Mutating a nanobody against the iron donor protein CyaY

The target is the iron donor protein CyaY from Betaproteobacteria: MMVRRFHDGGSMTETEYLEKIESAFAWIEAQVDGWNQSYDMVIETGRHGPVLETEFESGQKIITNAQAPTQQLWMASQYGAHHFVLTTEGWLDTRGAGLFEQVFASHASRLASVDCAPKGRTEDF

The starting nanobody, numbered sequentially like the target: QVQLVESGGGLVQPGGSLRLSCAASRSILGVMYVGWYRQAPGKERESVASHVLGAPPGYADSVKGRFTISRDNAKNTVYLQMNSLKPEDTAVYYCTTDDHPRGEESWGQGTQVTVSS

All structures and binding changes described here are computed predictions, not experimental observations.

Trial 1. What does E104T, in the binder's CDR3 loop, do to the starting design? Prediction: computed binding is essentially unchanged. E104 only grazes target Q67, and threonine makes no lasting contact, so this side chain seems to contribute little. The starting design stays.

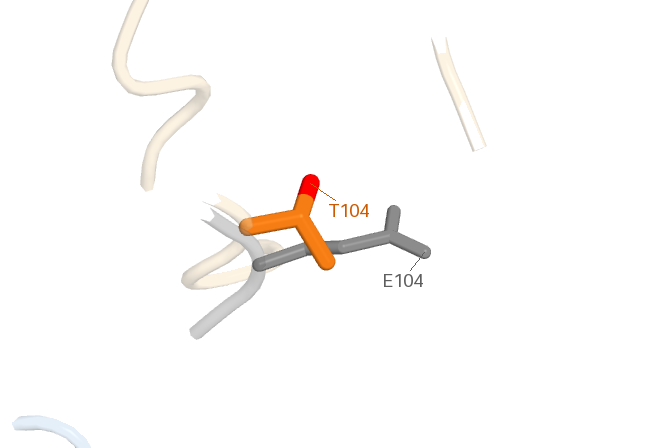
E104T has no target residue near enough to draw; close-ups show old side chains in gray, new ones in orange and target residues in blue. Only one of the repeated predictions is pictured each time, with dashes for its possible hydrogen bonds; some don't hold up in repeat predictions, and the text doesn't count them.

Trial 2. How do D98L and E105W fare together in CDR3? Prediction: the modelled interface deteriorates. D98 hydrogen-bonds to target W74 and H83, while E105 rests against H83 and forms a salt bridge with target R95. The variant has no reliable placement. Trading both carboxylates for hydrophobic groups probably sacrifices useful polar bonds, though neither mutation can be singled out.

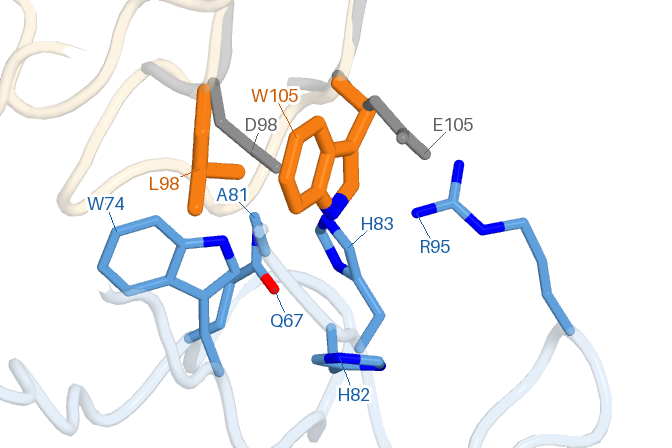
D98L and E105W, overlaid on the earlier pose, near target W74, H83 and R95.

Trial 3. What follows from P56Y in CDR2? Prediction: it comes out behind. Proline lies against target G59 and Q60, and with tyrosine the binder's position becomes uncertain. The loop may need proline's compact, rigid ring.

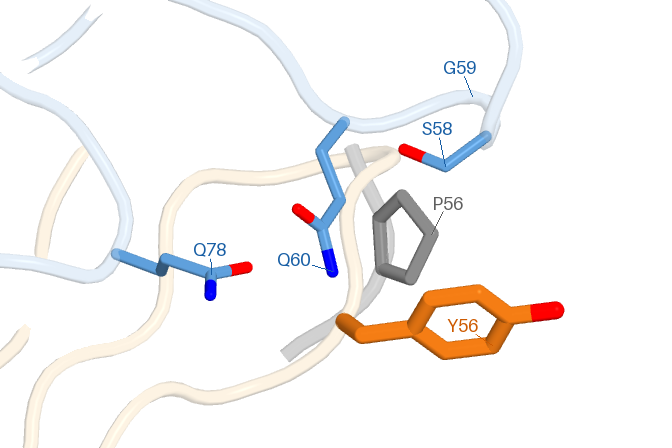
P56Y beside target G59 and Q60.

Trial 4. What happens when D98E lengthens this CDR3 side chain by one carbon? Prediction: computed binding goes up. Glutamate still sits against target W74, but hydrogen-bonds to target Q67 instead of W74 and H83. The extra reach may suit this polar patch, even though binder R45 now approaches the like-charged target R95. This becomes the best design so far.

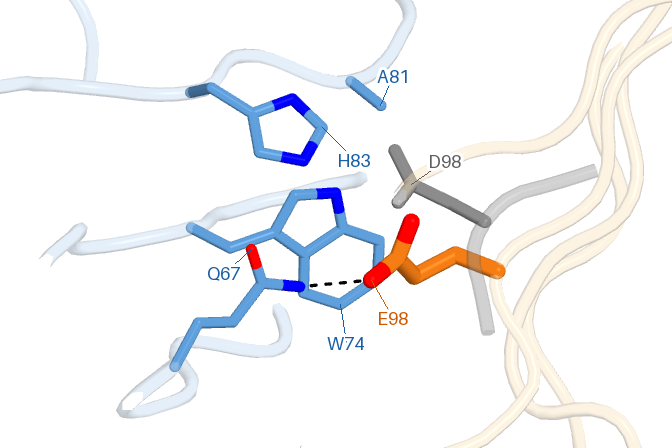
D98E among target Q67, W74 and H83.

Trial 5. How does the reversal E98D do alongside P101Y, also in CDR3? Prediction: the two designs finish about level. Aspartate gives up target Q67 and W74 for a hydrogen bond and packing with H83, and binder R45 no longer sits close to target R95. Tyrosine loses proline's contact with target P50. Either acid seems workable at 98, although the paired effects could offset each other. E98 and P101 stay.

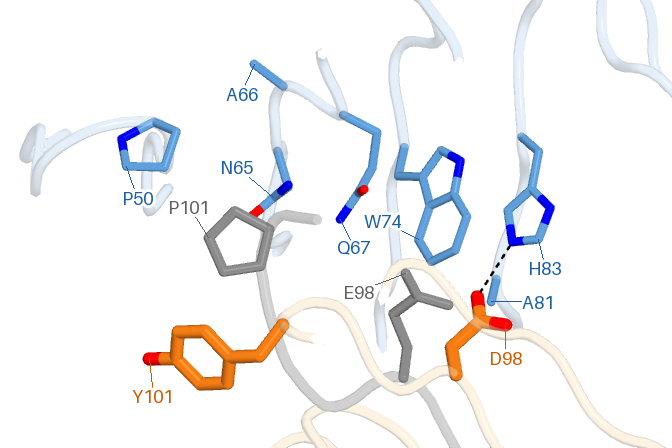
E98D and P101Y with target P50, Q67, W74 and H83.

Trial 6. What about Y33A in CDR1 with V52D in CDR2? Prediction: the modelled interface deteriorates sharply. Y33 covers target W74, A76, G80 and A81, and V52 meets target I63 and S77. No dependable pose emerges for the variant. Removing a large ring and putting a charge against this largely nonpolar strand surface could both be costly.

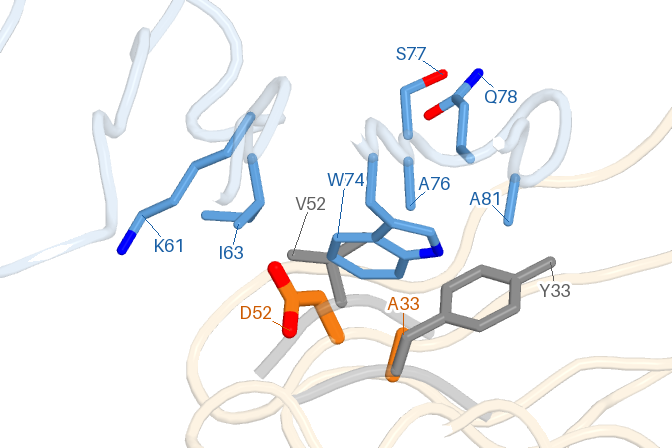
Y33A and V52D, overlaid on the earlier pose, near target I63, W74 and A76.

Trial 7. How does Y33R fare in CDR1? Prediction: it comes out ahead. Arginine lets go of target W74 and A81, stays against A76 and G80, and hydrogen-bonds to the backbone of S77 and Q78. Its long stem and donor-rich tip plausibly supply packing and polar bonds at once. Binder S47 and H100 also gain hydrogen bonds, to target Q78 and Q67 respectively, and the R45 repulsion eases. Y33R joins D98E in the best design so far.

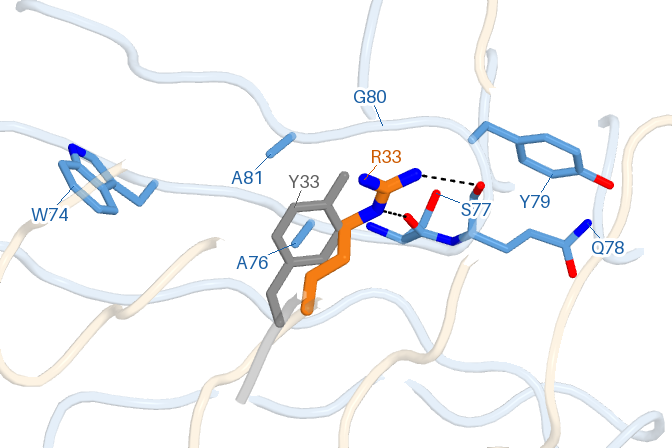
Y33R beside target A76, S77, Q78 and G80.

Trial 8. What is the effect of G58V in CDR2? Prediction: computed binding drops steeply. Glycine only brushes target Q60 and Q78, yet the valine variant cannot be placed with confidence. Such light contacts do not explain the loss; perhaps a branched side chain crowds or distorts the loop.

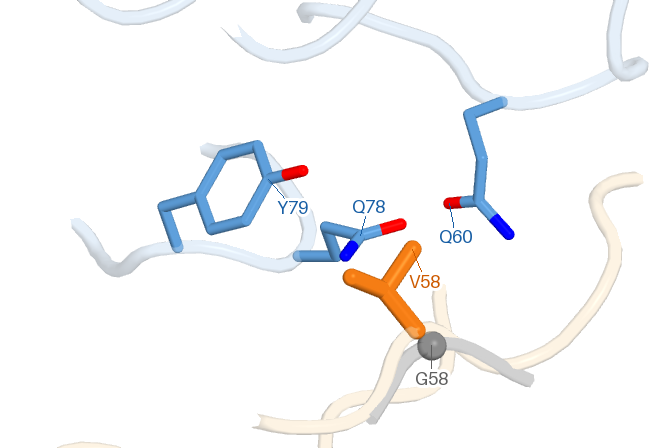
G58V, overlaid on the earlier pose, near target Q60 and Q78.

Trial 9. How does P56Y do with R33 and E98 now present? Prediction: it is expected to hurt badly. Here proline touches target G59, and its backbone hydrogen-bonds to Q60. Tyrosine again leaves the pose unresolved, which strengthens the inference that proline shapes this stretch of CDR2.

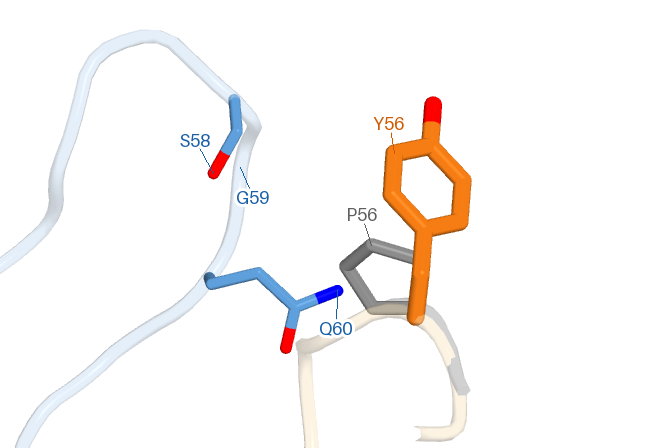
P56Y near target S58, G59 and Q60.

Trial 10. What comes of G54K in CDR2 with P101L in CDR3? Prediction: the modelled interface improves greatly. Where glycine scarcely reached target K61, lysine forms a backbone hydrogen bond with it and a salt bridge with target E53. Position 101 goes from skimming target Q67 to no stable contact. Binder M32 gains packing on target N65, W74 and M75, while binder H100 leaves W74. The new charge pair is a likely contributor, but this trial cannot divide the credit. Both mutations are carried forward.

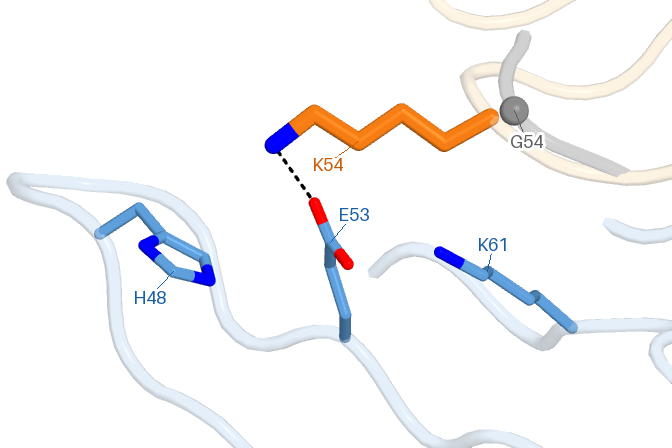
G54K with target H48, E53 and K61.

Trial 11. How do P57S in CDR2 and E105T in CDR3 fare? Prediction: the pair falls far behind. The backbone of P57 hydrogen-bonds to target Q60, and E105 pairs with target R95. The variant finds no trustworthy pose. Serine may loosen the loop and threonine cannot form the salt bridge, so either could be responsible.

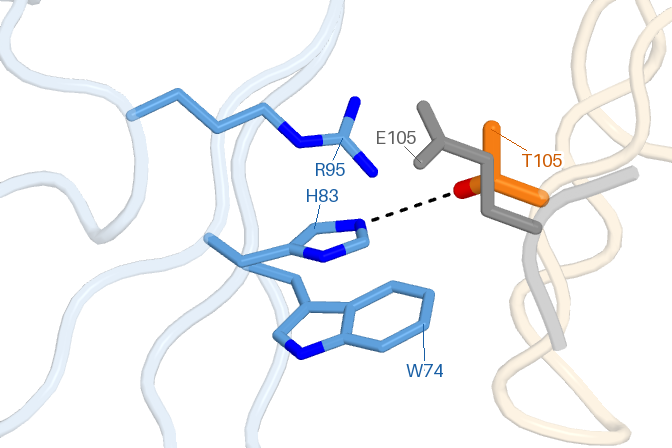
E105T near target H83 and R95.

Trial 12. What does G103D do in CDR3? Prediction: computed binding goes down a long way. Glycine lightly touches target Q67 and W74, and aspartate adds only faint contacts with P69 and T70. These do not account for the drop, which may reflect a need for glycine's flexibility.

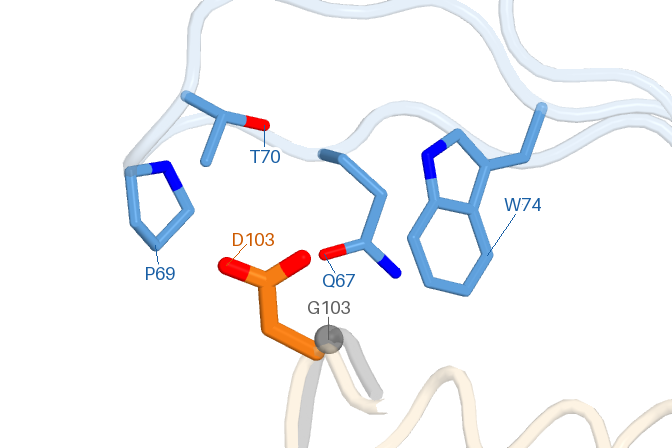
G103D near target Q67, P69, T70 and W74.

Trial 13. What is the result of A55E in CDR2? Prediction: it is expected to hurt considerably. Alanine nestles against target K61, and the glutamate variant has no convincing placement. An acid beside lysine might look attractive, but the space may be too tight, and the target's own E55 is nearby and could repel it.

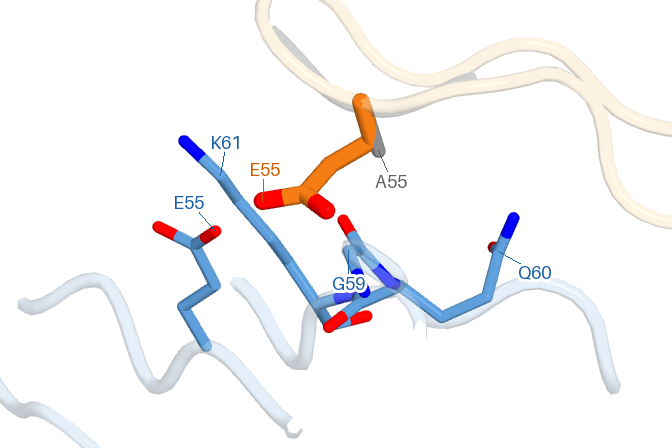
A55E, overlaid on the earlier pose, near target E55 and K61.

Trial 14. How does the reversal R33Y do with L53I in CDR2? Prediction: the modelled interface deteriorates markedly. Tyrosine regains target W74 and A81 but lacks arginine's bonds to the S77 and Q78 backbone, and isoleucine loses leucine's contact with target I63. Binder M32 and S47 also lose contacts, which gains at binder Y37, S50 and P56 apparently fail to offset. This fits trial 7's preference for arginine, though L53I may share the cost.

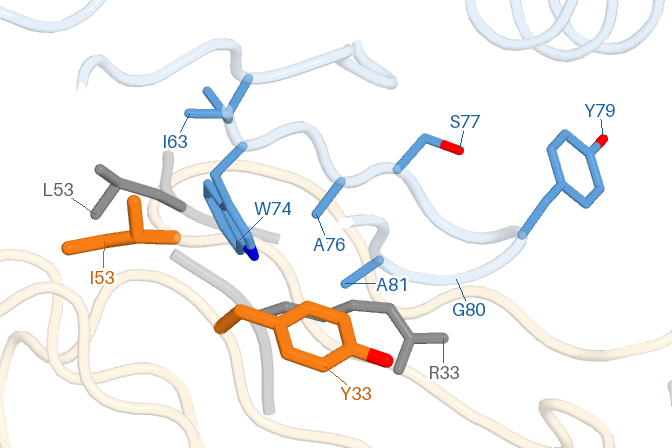
R33Y and L53I with target I63, W74, A76 and S77.

Trial 15. What happens with E105N in CDR3? Prediction: computed binding falls heavily. Glutamate lies against target H83 and pairs with R95, whereas the shorter, neutral asparagine leaves the complex without a credible pose. This lone mutation suggests that charge and reach matter at 105, consistent with trials 2 and 11.

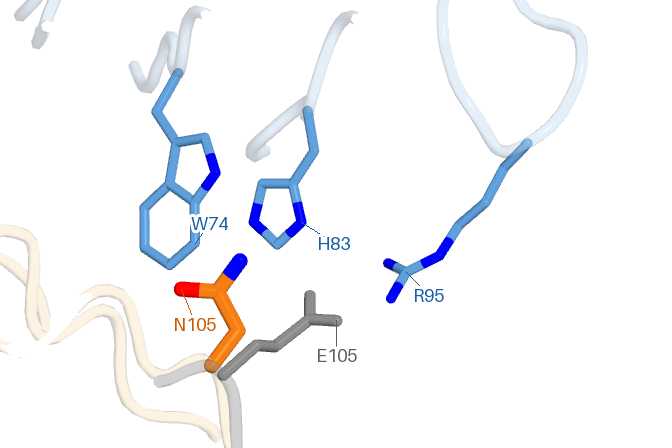
E105N, overlaid on the earlier pose, near target H83 and R95.

Trial 16. How does G103L fare in CDR3? Prediction: it comes out well behind. Leucine presses against target Q67 and P69, where glycine made only glancing contact, so added packing is no guarantee of a better design. With an acid and a hydrophobe both disfavored, the loop probably depends on glycine's small size or backbone freedom.

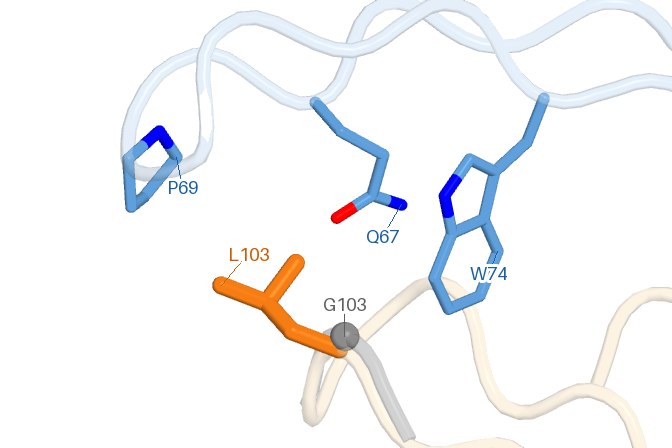
G103L beside target Q67 and P69.

Trial 17. What follows from K54W in CDR2? Prediction: computed binding goes down substantially. Tryptophan keeps the backbone hydrogen bond to target K61 and leans against that residue, but the salt bridge to target E53 is gone. Binder M32 also loses target N65, and binder Y59 its bond to target Q78. Aromatic packing seems a poor substitute for the charge pair.

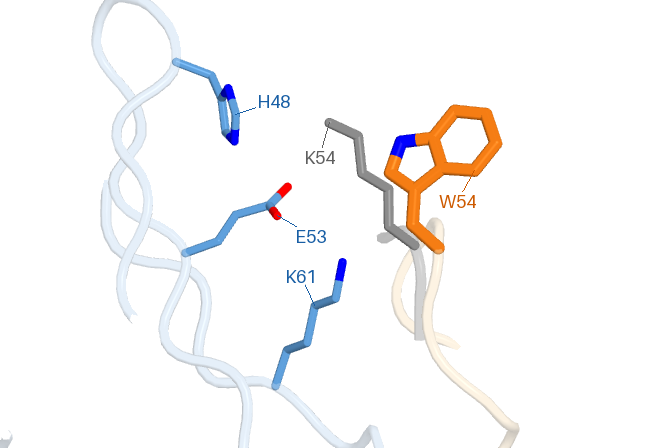
K54W with target E53 and K61.

Trial 18. And what of K54Y? Prediction: it is expected to hurt a great deal. Tyrosine hardly meets target K61, keeping neither the backbone bond nor the salt bridge to E53. Both aromatic replacements lack that bridge, which suggests that lysine's charge contributed to the gain in trial 10.

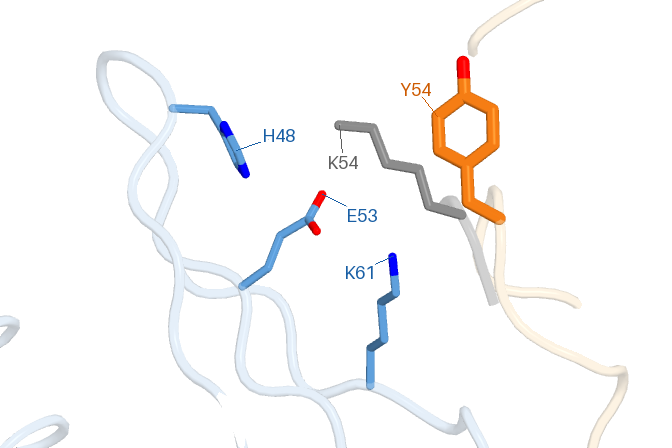
K54Y with target E53 and K61.

The best design overall comes from trial 10. It carries Y33R, G54K, D98E and P101L, has a confidently modelled interface, and is far ahead of the start in predicted binding: QVQLVESGGGLVQPGGSLRLSCAASRSILGVMRVGWYRQAPGKERESVASHVLKAPPGYADSVKGRFTISRDNAKNTVYLQMNSLKPEDTAVYYCTTEDHLRGEESWGQGTQVTVSS

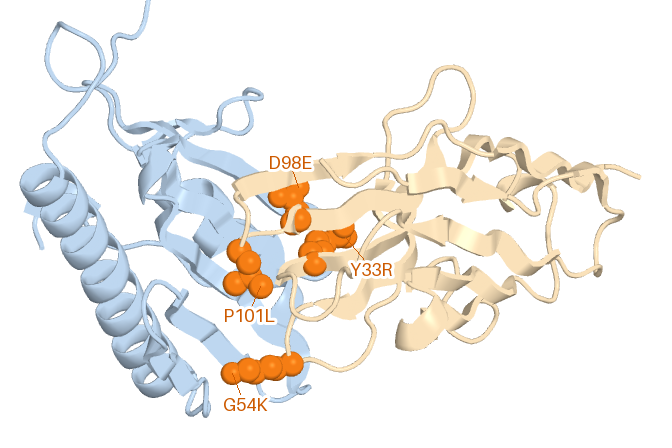
The final complex, with the target in pale blue, the binder in pale orange and side chains that differ from the start as orange spheres.

For this target, the predictions favor nonpolar packing on the strands, flanked by well-placed charges. Binder M32, V52 and L53 cover target I63, with M32 extending over N65, W74, M75 and A76. Arginine at binder 33 reaches the backbone of target S77 and Q78. Lysine at binder 54 pairs with target E53, and glutamate at binder 105 with target R95. Binder 98 suits an acid, preferably glutamate, which in the final model hydrogen-bonds to target H83. Backbone hydrogen bonds from CDR2 to target Q60, K61 and Q78 also line the interface.

The predictions also favor keeping the binder's A55, P56, G58 and G103, where every larger replacement tried is expected to hurt, and they argue against aromatics at 54 or a neutral residue at 105. Binder positions 101 and 104 appear more tolerant, but as the two glycines show, light contact with the target does not by itself make a position free to change.